Mutating a minibinder against a phage tail assembly protein

The target is a phage tail assembly protein from Cyanobacteriota.

Target sequence: MMENQSPITFSFSLPVGLLDSQDKRHRDGEMRLATGKDELYQTDPRSLENPAYGTLILLSRVIVQLGELSPVTPEDLEALFLTDWQYLQEVYNAINPPESTISTTGEL

Starting sequence of the 90-residue minibinder: MSRRERFRRELERRAEAHRRHIREAAEGAEDEELDRRLDRAYRRAARRLDAAAEDSPRFPAFARWVLRGLDYIGADLWRLAKQRARRRRQ

Backbone model:
């Protein structure tokens, strides 16, 4: 891994923590900026069948580390508590704003 | 078919898929709250697609952002439906 070219990441800490299959709790992680290539989650057969699972795939692509989990898989994220899931959506939207990339009137 | 219209149809397809999977996760129970929240999210997303400048070179990226917003809400509702179904069995 080349330290000079590590992606820009933003640290976060889950309010509750993700319990893995061995009951270890993972709270601290890093999320990178999403790119256009991360949209490939939309072509995954699991995402095509269930768009909700597609959001887990997307998060697994942009979370570079969560506790001792690296890489993070969509299956790991299935165990997220609802509070932590909502928190991660907020983190993702804070660093990758969904509705501010072009001006729209939106609220009419 | 225009570019906006194609994304609008995809938005509708995803909303229908979310509705189906939320209902399955609820194990047949009807939950008007979850249905209303998904419908509200769908209508908000549709308004954003309709308001955007379709000819902008940034429109496809924006439209995909809108679709992701719906998917996040759908995922939240799907997990909530699973949690409520689990509680009913206990």
């Amino acid at each position: 891994m080349m330290e000079n070219q590590s992606p820009i990441t933003f640290s976060f800490s889950l309010p509750v923590g993700l319990l893995d299959s061995q009951d270890k709790r993972h709270r601290d992680g890093e999320m990178r900026l999403a790119t256009g290539k991360d949209e490939l989650y939309q072509t995954d057969p699991r995402s095509l069948e269930n768009p909700a699972y597609g959001t887990l795939i997307l998060l697994s692509r942009v979370i570079v580390q969560l506790g001792e989990l690296s890489p993070v898989t969509p299956e790991d994220l299935e165990a997220l508590f609802l509070t932590d899931w909502q928190y991660l959506q907020e983190v993702y939207n804070a660093i990758n704003p969904p509705e501010s990339t072009i001006s729209t009137t939106g609220e009419l | 078919m225009s570019r906006r219209e194609r994304f609008r149809r995809e938005l509708e397809r995803r909303a229908e898929a979310h509705r189906r999977h939320i209902r399955e996760a609820a194990e047949g129970a009807e939950d008007e709250e979850l249905d209303r929240r998904l419908d509200r999210a769908y209508r908000r997303a549709a308004r954003r697609l309709d308001a955007a400048a379709e000819d902008s070179p940034r429109f496809p990226a924006f439209a995909r952002w809108v679709l992701r917003g719906l998917d996040y809400i759908g995922a939240d509702l799907w997990r909530l439906a699973k949690q409520r179904a689990r509680r009913r069995r206990q």

All structures and changes in binding described here are computed predictions, not measurements.

The first mutant carries R14M in helix 1 of the binder. Its predicted binding is weaker than that of the starting design, which remains the current lead. R14 hydrogen-bonds to target Q42 and rests against target P51. Methionine is also long and flexible but lacks arginine's hydrogen-bond donors, which may account for the loss. The mutant has no reliable bound model to confirm this.

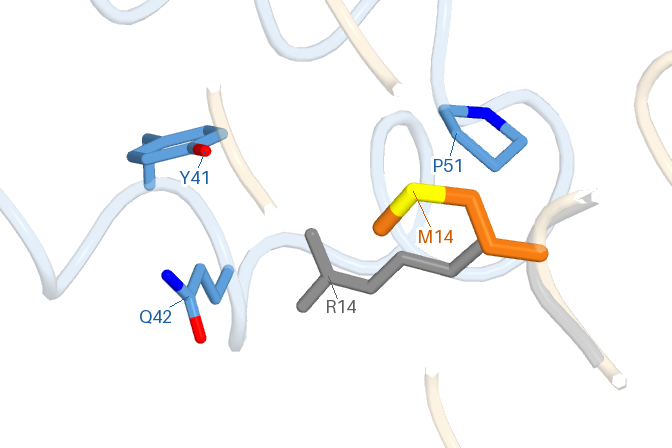
R14M laid onto the lead's pose near target Y41, Q42 and P51, with the old side chain gray, the new one orange and target residues blue. These views use one predicted model apiece and draw its polar contacts as dashes; the text goes by what most predictions agree on, which may be fewer bonds.

With F62Q and W78I, both in helix 3, the interface is predicted to be worse than the current lead's. Binder F62 lies against target I102, and binder W78 against target A52. Removing these aromatic rings plausibly costs nonpolar packing, but the new contacts are uncertain and the effects cannot be separated.

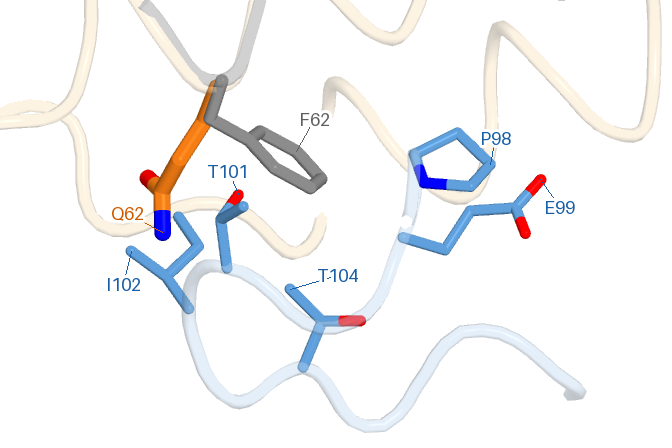
F62Q laid onto the lead's pose near target P98, T101 and I102.

H21Q with D76E is a predicted loss for binding. In helix 1, H21 hydrogen-bonds to the backbone of target E49 and packs against E49 and N50. In helix 3, D76 touches target W85 and hydrogen-bonds to Q86. Both replacements stay polar, so altered shape or reach may be the difficulty, though the mutant cannot be placed with confidence.

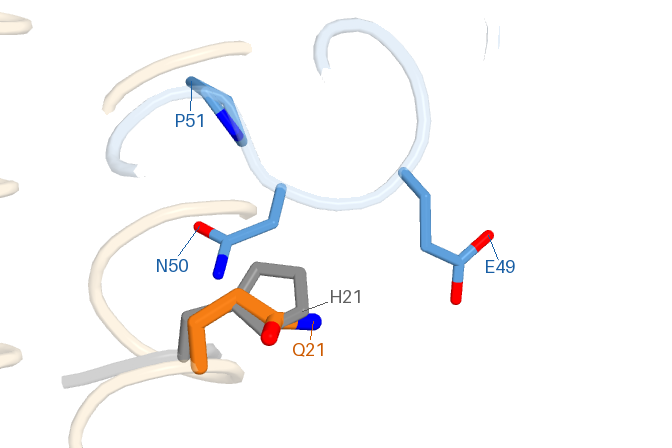
H21Q beside target E49, N50 and P51.

In the D76V mutant, modelled binding is about as strong as in the current lead, which is kept. Valine gives up the contacts with target W85 and Q86 and only grazes L82. This suggests that aspartate's hydrogen bond brings little net benefit, perhaps because a charged group must shed water to form it.

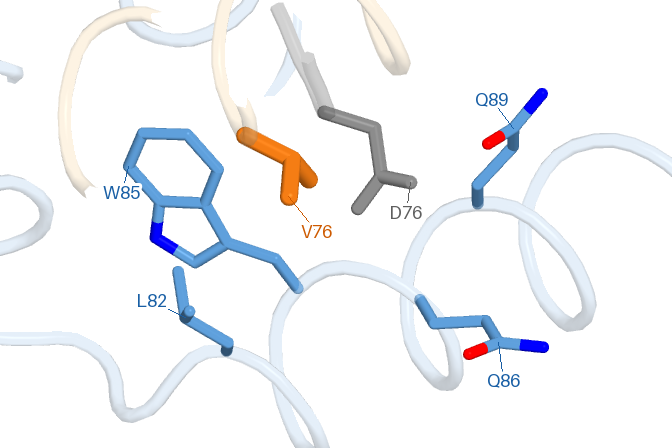
D76V among target L82, W85, Q86 and Q89.

For H18N with F62Y, the predicted interface is poorer than the current lead's. H18, in helix 1, covers target P51 and A52, and asparagine offers less surface for that job. Tyrosine adds a hydroxyl to the ring that meets target I102. Either could matter, and no dependable structure distinguishes them.

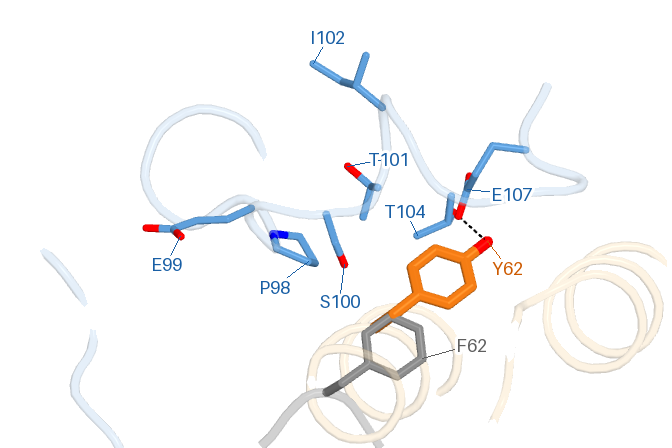
F62Y beside target P98, E99 and I102.

R68K, in helix 3, is a computed loss for binding. R68 forms a salt bridge with target E39 and lies against target L58. Lysine keeps the positive charge, so charge alone seems insufficient. Its placement is unresolved, but it may lack the reach and broad hydrogen-bonding tip that suit arginine to this site.

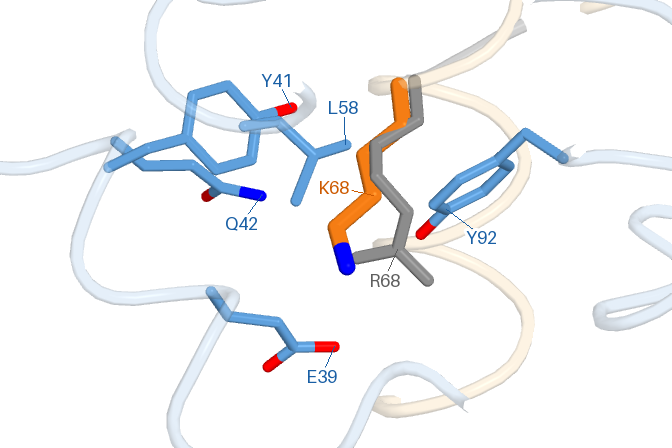
R68K laid onto the lead's pose near target E39, L58 and Y92.

In the R48V mutant, binding is expected to be weaker than in the current lead. R48 sits in helix 2 and only brushes target E107. Valine removes a positive charge and favors helices less, but so slight a contact, with no trustworthy mutant model, does not explain the result.

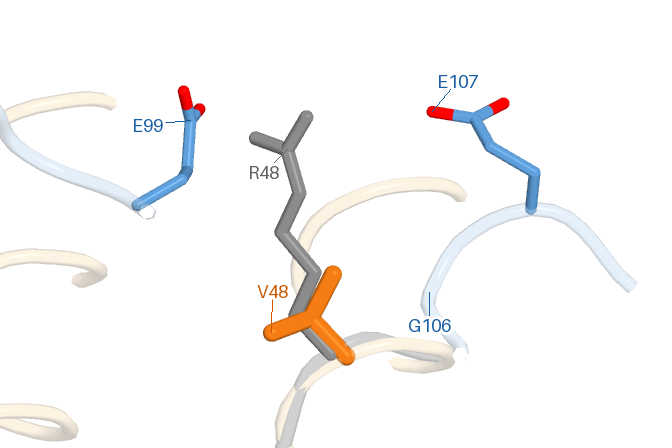
R48V laid onto the lead's pose near target E99, G106 and E107.

Combining R20D, F62D and R68P gives a worse predicted interface than the current lead's. The bound arrangement is uncertain, but each mutation has a possible cost. R20D puts a negative charge where helix 1 skims target E49, and F62D puts another beside nonpolar target I102. R68P removes the salt-bridge partner of target E39 and may distort helix 3, since proline cannot donate a backbone hydrogen bond.

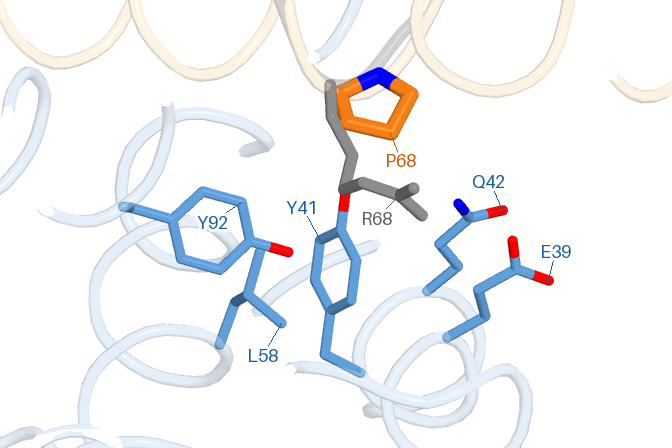
R68P laid onto the lead's pose near target E39, L58 and Y92.

R14D is a predicted loss for binding. Aspartate is short and negative, and probably cannot reproduce arginine's contacts with target Q42 and P51, although its own position is unclear. Taken with R14M, this suggests that neither length nor polarity alone replaces arginine.

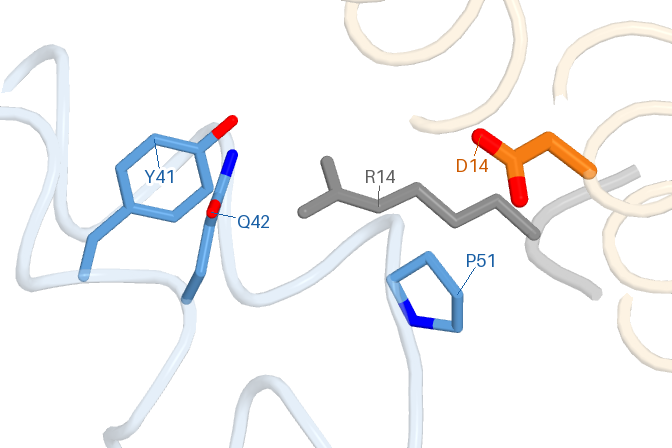
R14D beside target Y41, Q42 and P51.

In the mutant with W65Q and A75V, both in helix 3, computed binding is weaker than in the current lead. W65 packs against target P98, a common pairing of an aromatic ring with proline, while A75 fits among target A52, T55 and W85. Losing the ring or adding a branched side chain could be responsible; the complex is too poorly defined to tell.

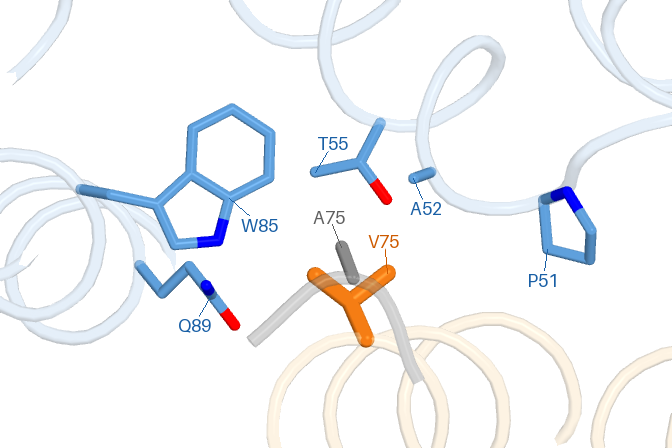
A75V among target A52, T55 and W85.

For Y72F, in helix 3, the predicted interface is far better than the current lead's. Tyrosine packs against target T55 and Q89. Phenylalanine keeps those neighbors and also meets target Y92. The side chains differ only by a hydroxyl, so a reasonable inference is that this group was costly to bury or kept the ring from settling against the target's helices. This mutant becomes the current lead.

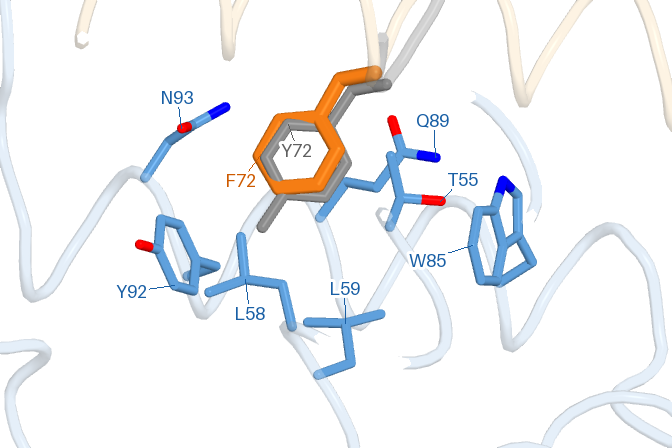
Y72F among target T55, L58, L59, W85, Q89 and Y92.

Adding H18G and D35E is a modelled loss for binding. Glycine leaves no side chain to cover target P51 and A52. Nearby, binder H21 loses its hydrogen bond to target E49, and binder R14 switches its bond from target Q42 to S47. Position 35, in helix 2, makes no lasting target contact in either form, so H18G is the likelier cause, though it is not tested alone.

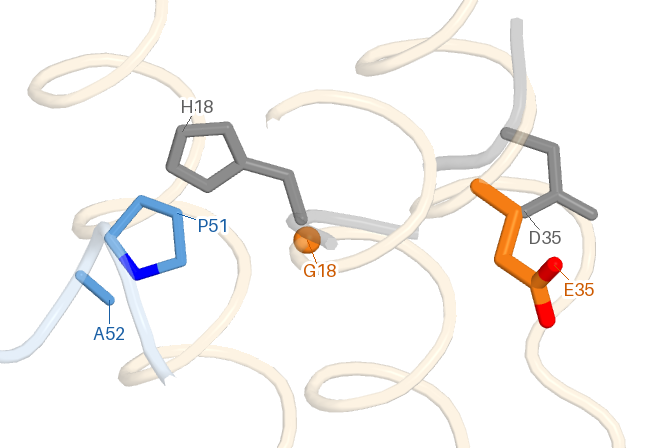
H18G and D35E, with target P51 and A52.

With A51T, G69N and D76L, predicted binding is stronger than in the current lead. Binder position 51, in helix 2, has no stable target contact before or after, while the new N69 in helix 3 lightly touches target N93. D76, which in this lead hydrogen-bonds to target W85 and Q89, gives way to a leucine that skims W85 and Q86. These light contacts do not clearly explain the gain. All three mutations pass into the current lead.

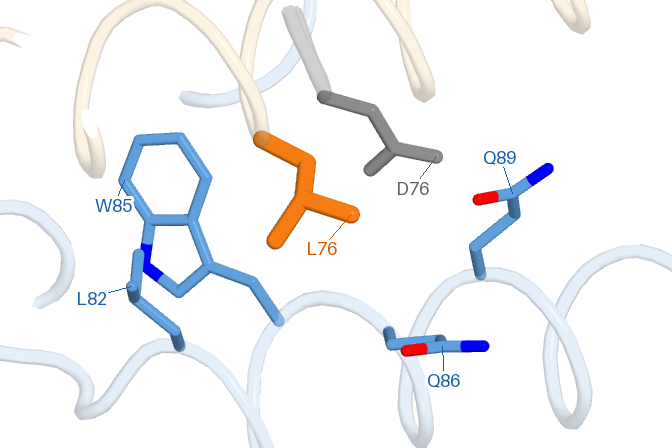
D76L among target L82, W85, Q86 and Q89.

For R58Y with D71Q, both in helix 3, the computed interface is far worse than the current lead's. R58 hydrogen-bonds to target T101 and rests on I102, whereas D71 only grazes target Y41, P51 and T55. A rigid tyrosine may fit the target loop less well than flexible arginine, but both mutations remove a charge, and no convincing complex emerges to settle the cause.

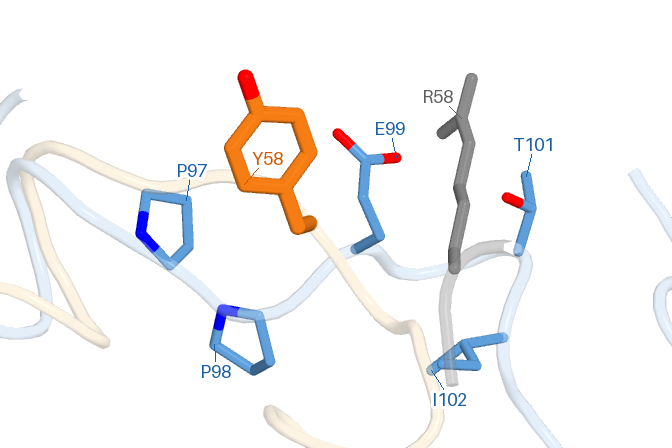
R58Y laid onto the lead's pose near target E99, T101 and I102.

T51W, S56L and G74W together are a large predicted loss for binding. Binder T51 has no persistent target contact, S56 in a loop brushes target I102, and G74 in helix 3 brushes target A52. Every replacement is bulkier and could crowd the interface or the binder's own helices, although without a reliable structure this remains conjecture.

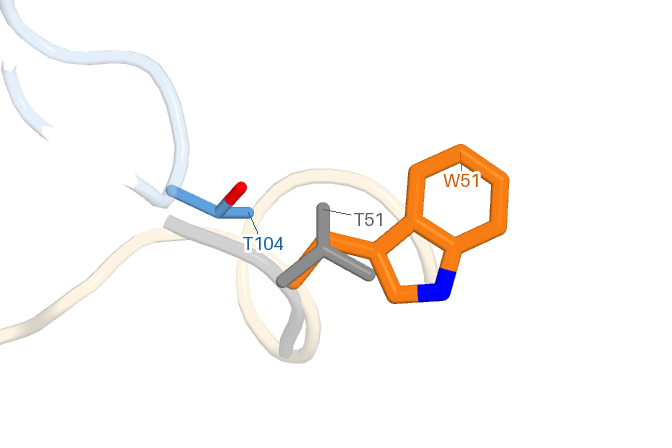
T51W laid onto the lead's pose near target T104.

In the A75G mutant, binding is predicted to be weaker than in the current lead. Alanine's methyl group nestles among target A52, T55 and W85, while glycine scarcely reaches A52 and W85. Binder F72 also loses its packing against target L58. Even a small side chain seems useful here, both to fill space and perhaps to steady the helix.

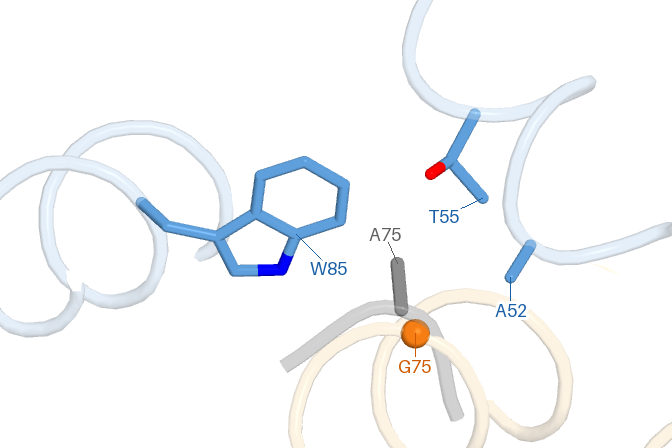
A75G among target A52, T55 and W85.

For H18N, A75F and L76F together, the modelled interface is far worse than the current lead's. F75 packs against target A52, L56 and W85, F76 against target L82, W85 and Q86, and F72 gains contact with W85. However, N18 hardly touches target P51 and A52, and binder H21 loses its hydrogen bond to target E49. Binder F72 and W78 also lose packing against target L58 and A52, respectively. A large ring at 75 may shift the binder, or H18N may loosen helix 1. New local contacts can come at a cost elsewhere.

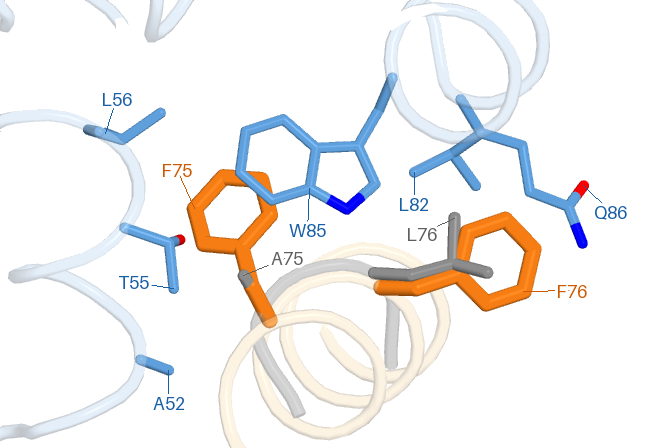
A75F and L76F among target A52, L56, L82, W85 and Q86.

A75T with L76F is a predicted gain for binding. T75 packs against target A52, L56 and W85 and hydrogen-bonds to T55 and the backbone of A52, which alanine's methyl cannot do. F76 replaces leucine's glancing contacts with packing against target L82, W85 and Q86. Binder D71 gains a hydrogen bond to target Y41, F72 meets target W85, and R79 shifts its packing from target W85 to L80, while R14 loses its bond to target Q42.

Since the previous mutant also carries F76, its setback probably comes from H18N, A75F or both. The present gain cannot be divided between T75 and F76, and both enter the current lead.

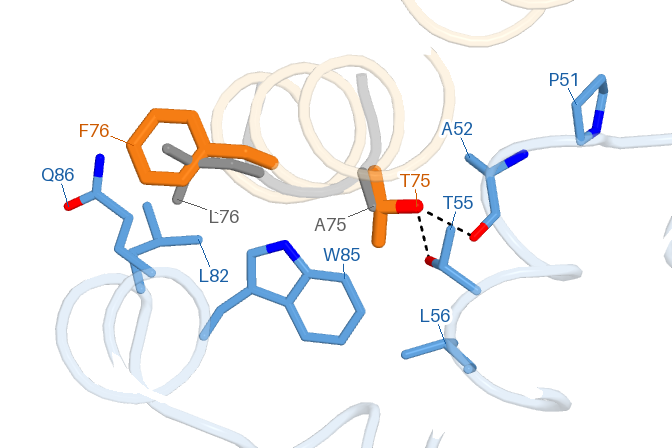
A75T and L76F among target A52, T55, L56, L82, W85 and Q86.

In the mutant with H21F, N69E and F76H, expected binding is weaker than in the current lead. F21 still lies against target E49 and N50 but cannot make histidine's hydrogen bond, and binder R14 loses its packing against target P51. H76 keeps the same target neighbors, L82, W85 and Q86, with a more polar ring. E69 turns faint contacts with target Q89 and N93 into hydrogen bonds, yet these are apparently not enough to make the combination favorable.

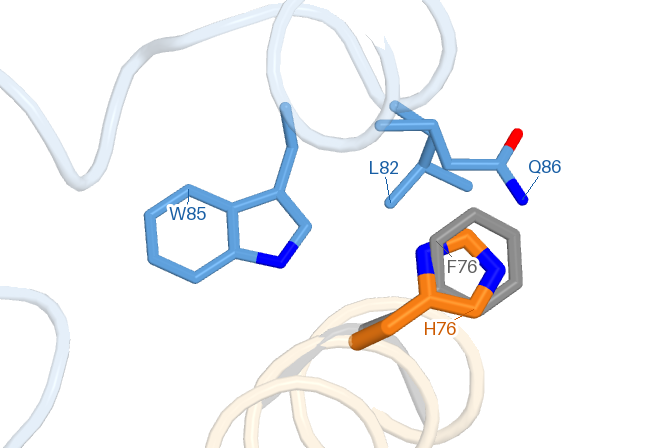
F76H beside target L82, W85 and Q86.

The best design overall therefore carries A51T, G69N, Y72F, A75T and D76F relative to the start. Its predicted binding is far better, and its interface is modelled with confidence.

Final sequence: MSRRERFRRELERRAEAHRRHIREAAEGAEDEELDRRLDRAYRRAARRLDTAAEDSPRFPAFARWVLRNLDFIGTFLWRLAKQRARRRRQ

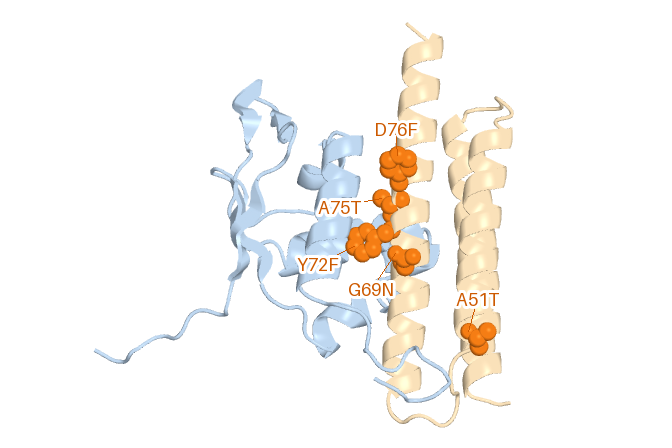
The whole final complex, with the target pale blue, the binder pale orange and side chains that differ from the start as orange spheres.

The predictions favor an interface centered on binder helix 3. The clearest preference is for phenylalanine over tyrosine at 72, where the ring lies among target T55, L58, L59, W85, Q89 and Y92. Beside it, a small hydrogen-bonding threonine at 75 and a nonpolar aromatic ring at 76 are favored as a pair. Arginine is preferred at 68, opposite target E39. In the final model, the binder's aromatic F62, W65 and W78 cover target I102, P98 and A52, respectively, while D71 hydrogen-bonds to target Y41 and R79 to the backbone of target E78 and L80.

On helix 1, the predictions favor keeping R14 and H18 against target P51, and H21 as a hydrogen-bond partner for the backbone of target E49. They also favor arginine over valine at binder position 48, for unclear reasons. They disfavor methionine or aspartate at 14, lysine at 68 and glycine at 75. With less certainty, because the mutations come in combinations, they also argue against replacing R58 or F62, putting proline in helix 3, and placing large rings at binder positions 51, 74 or 75.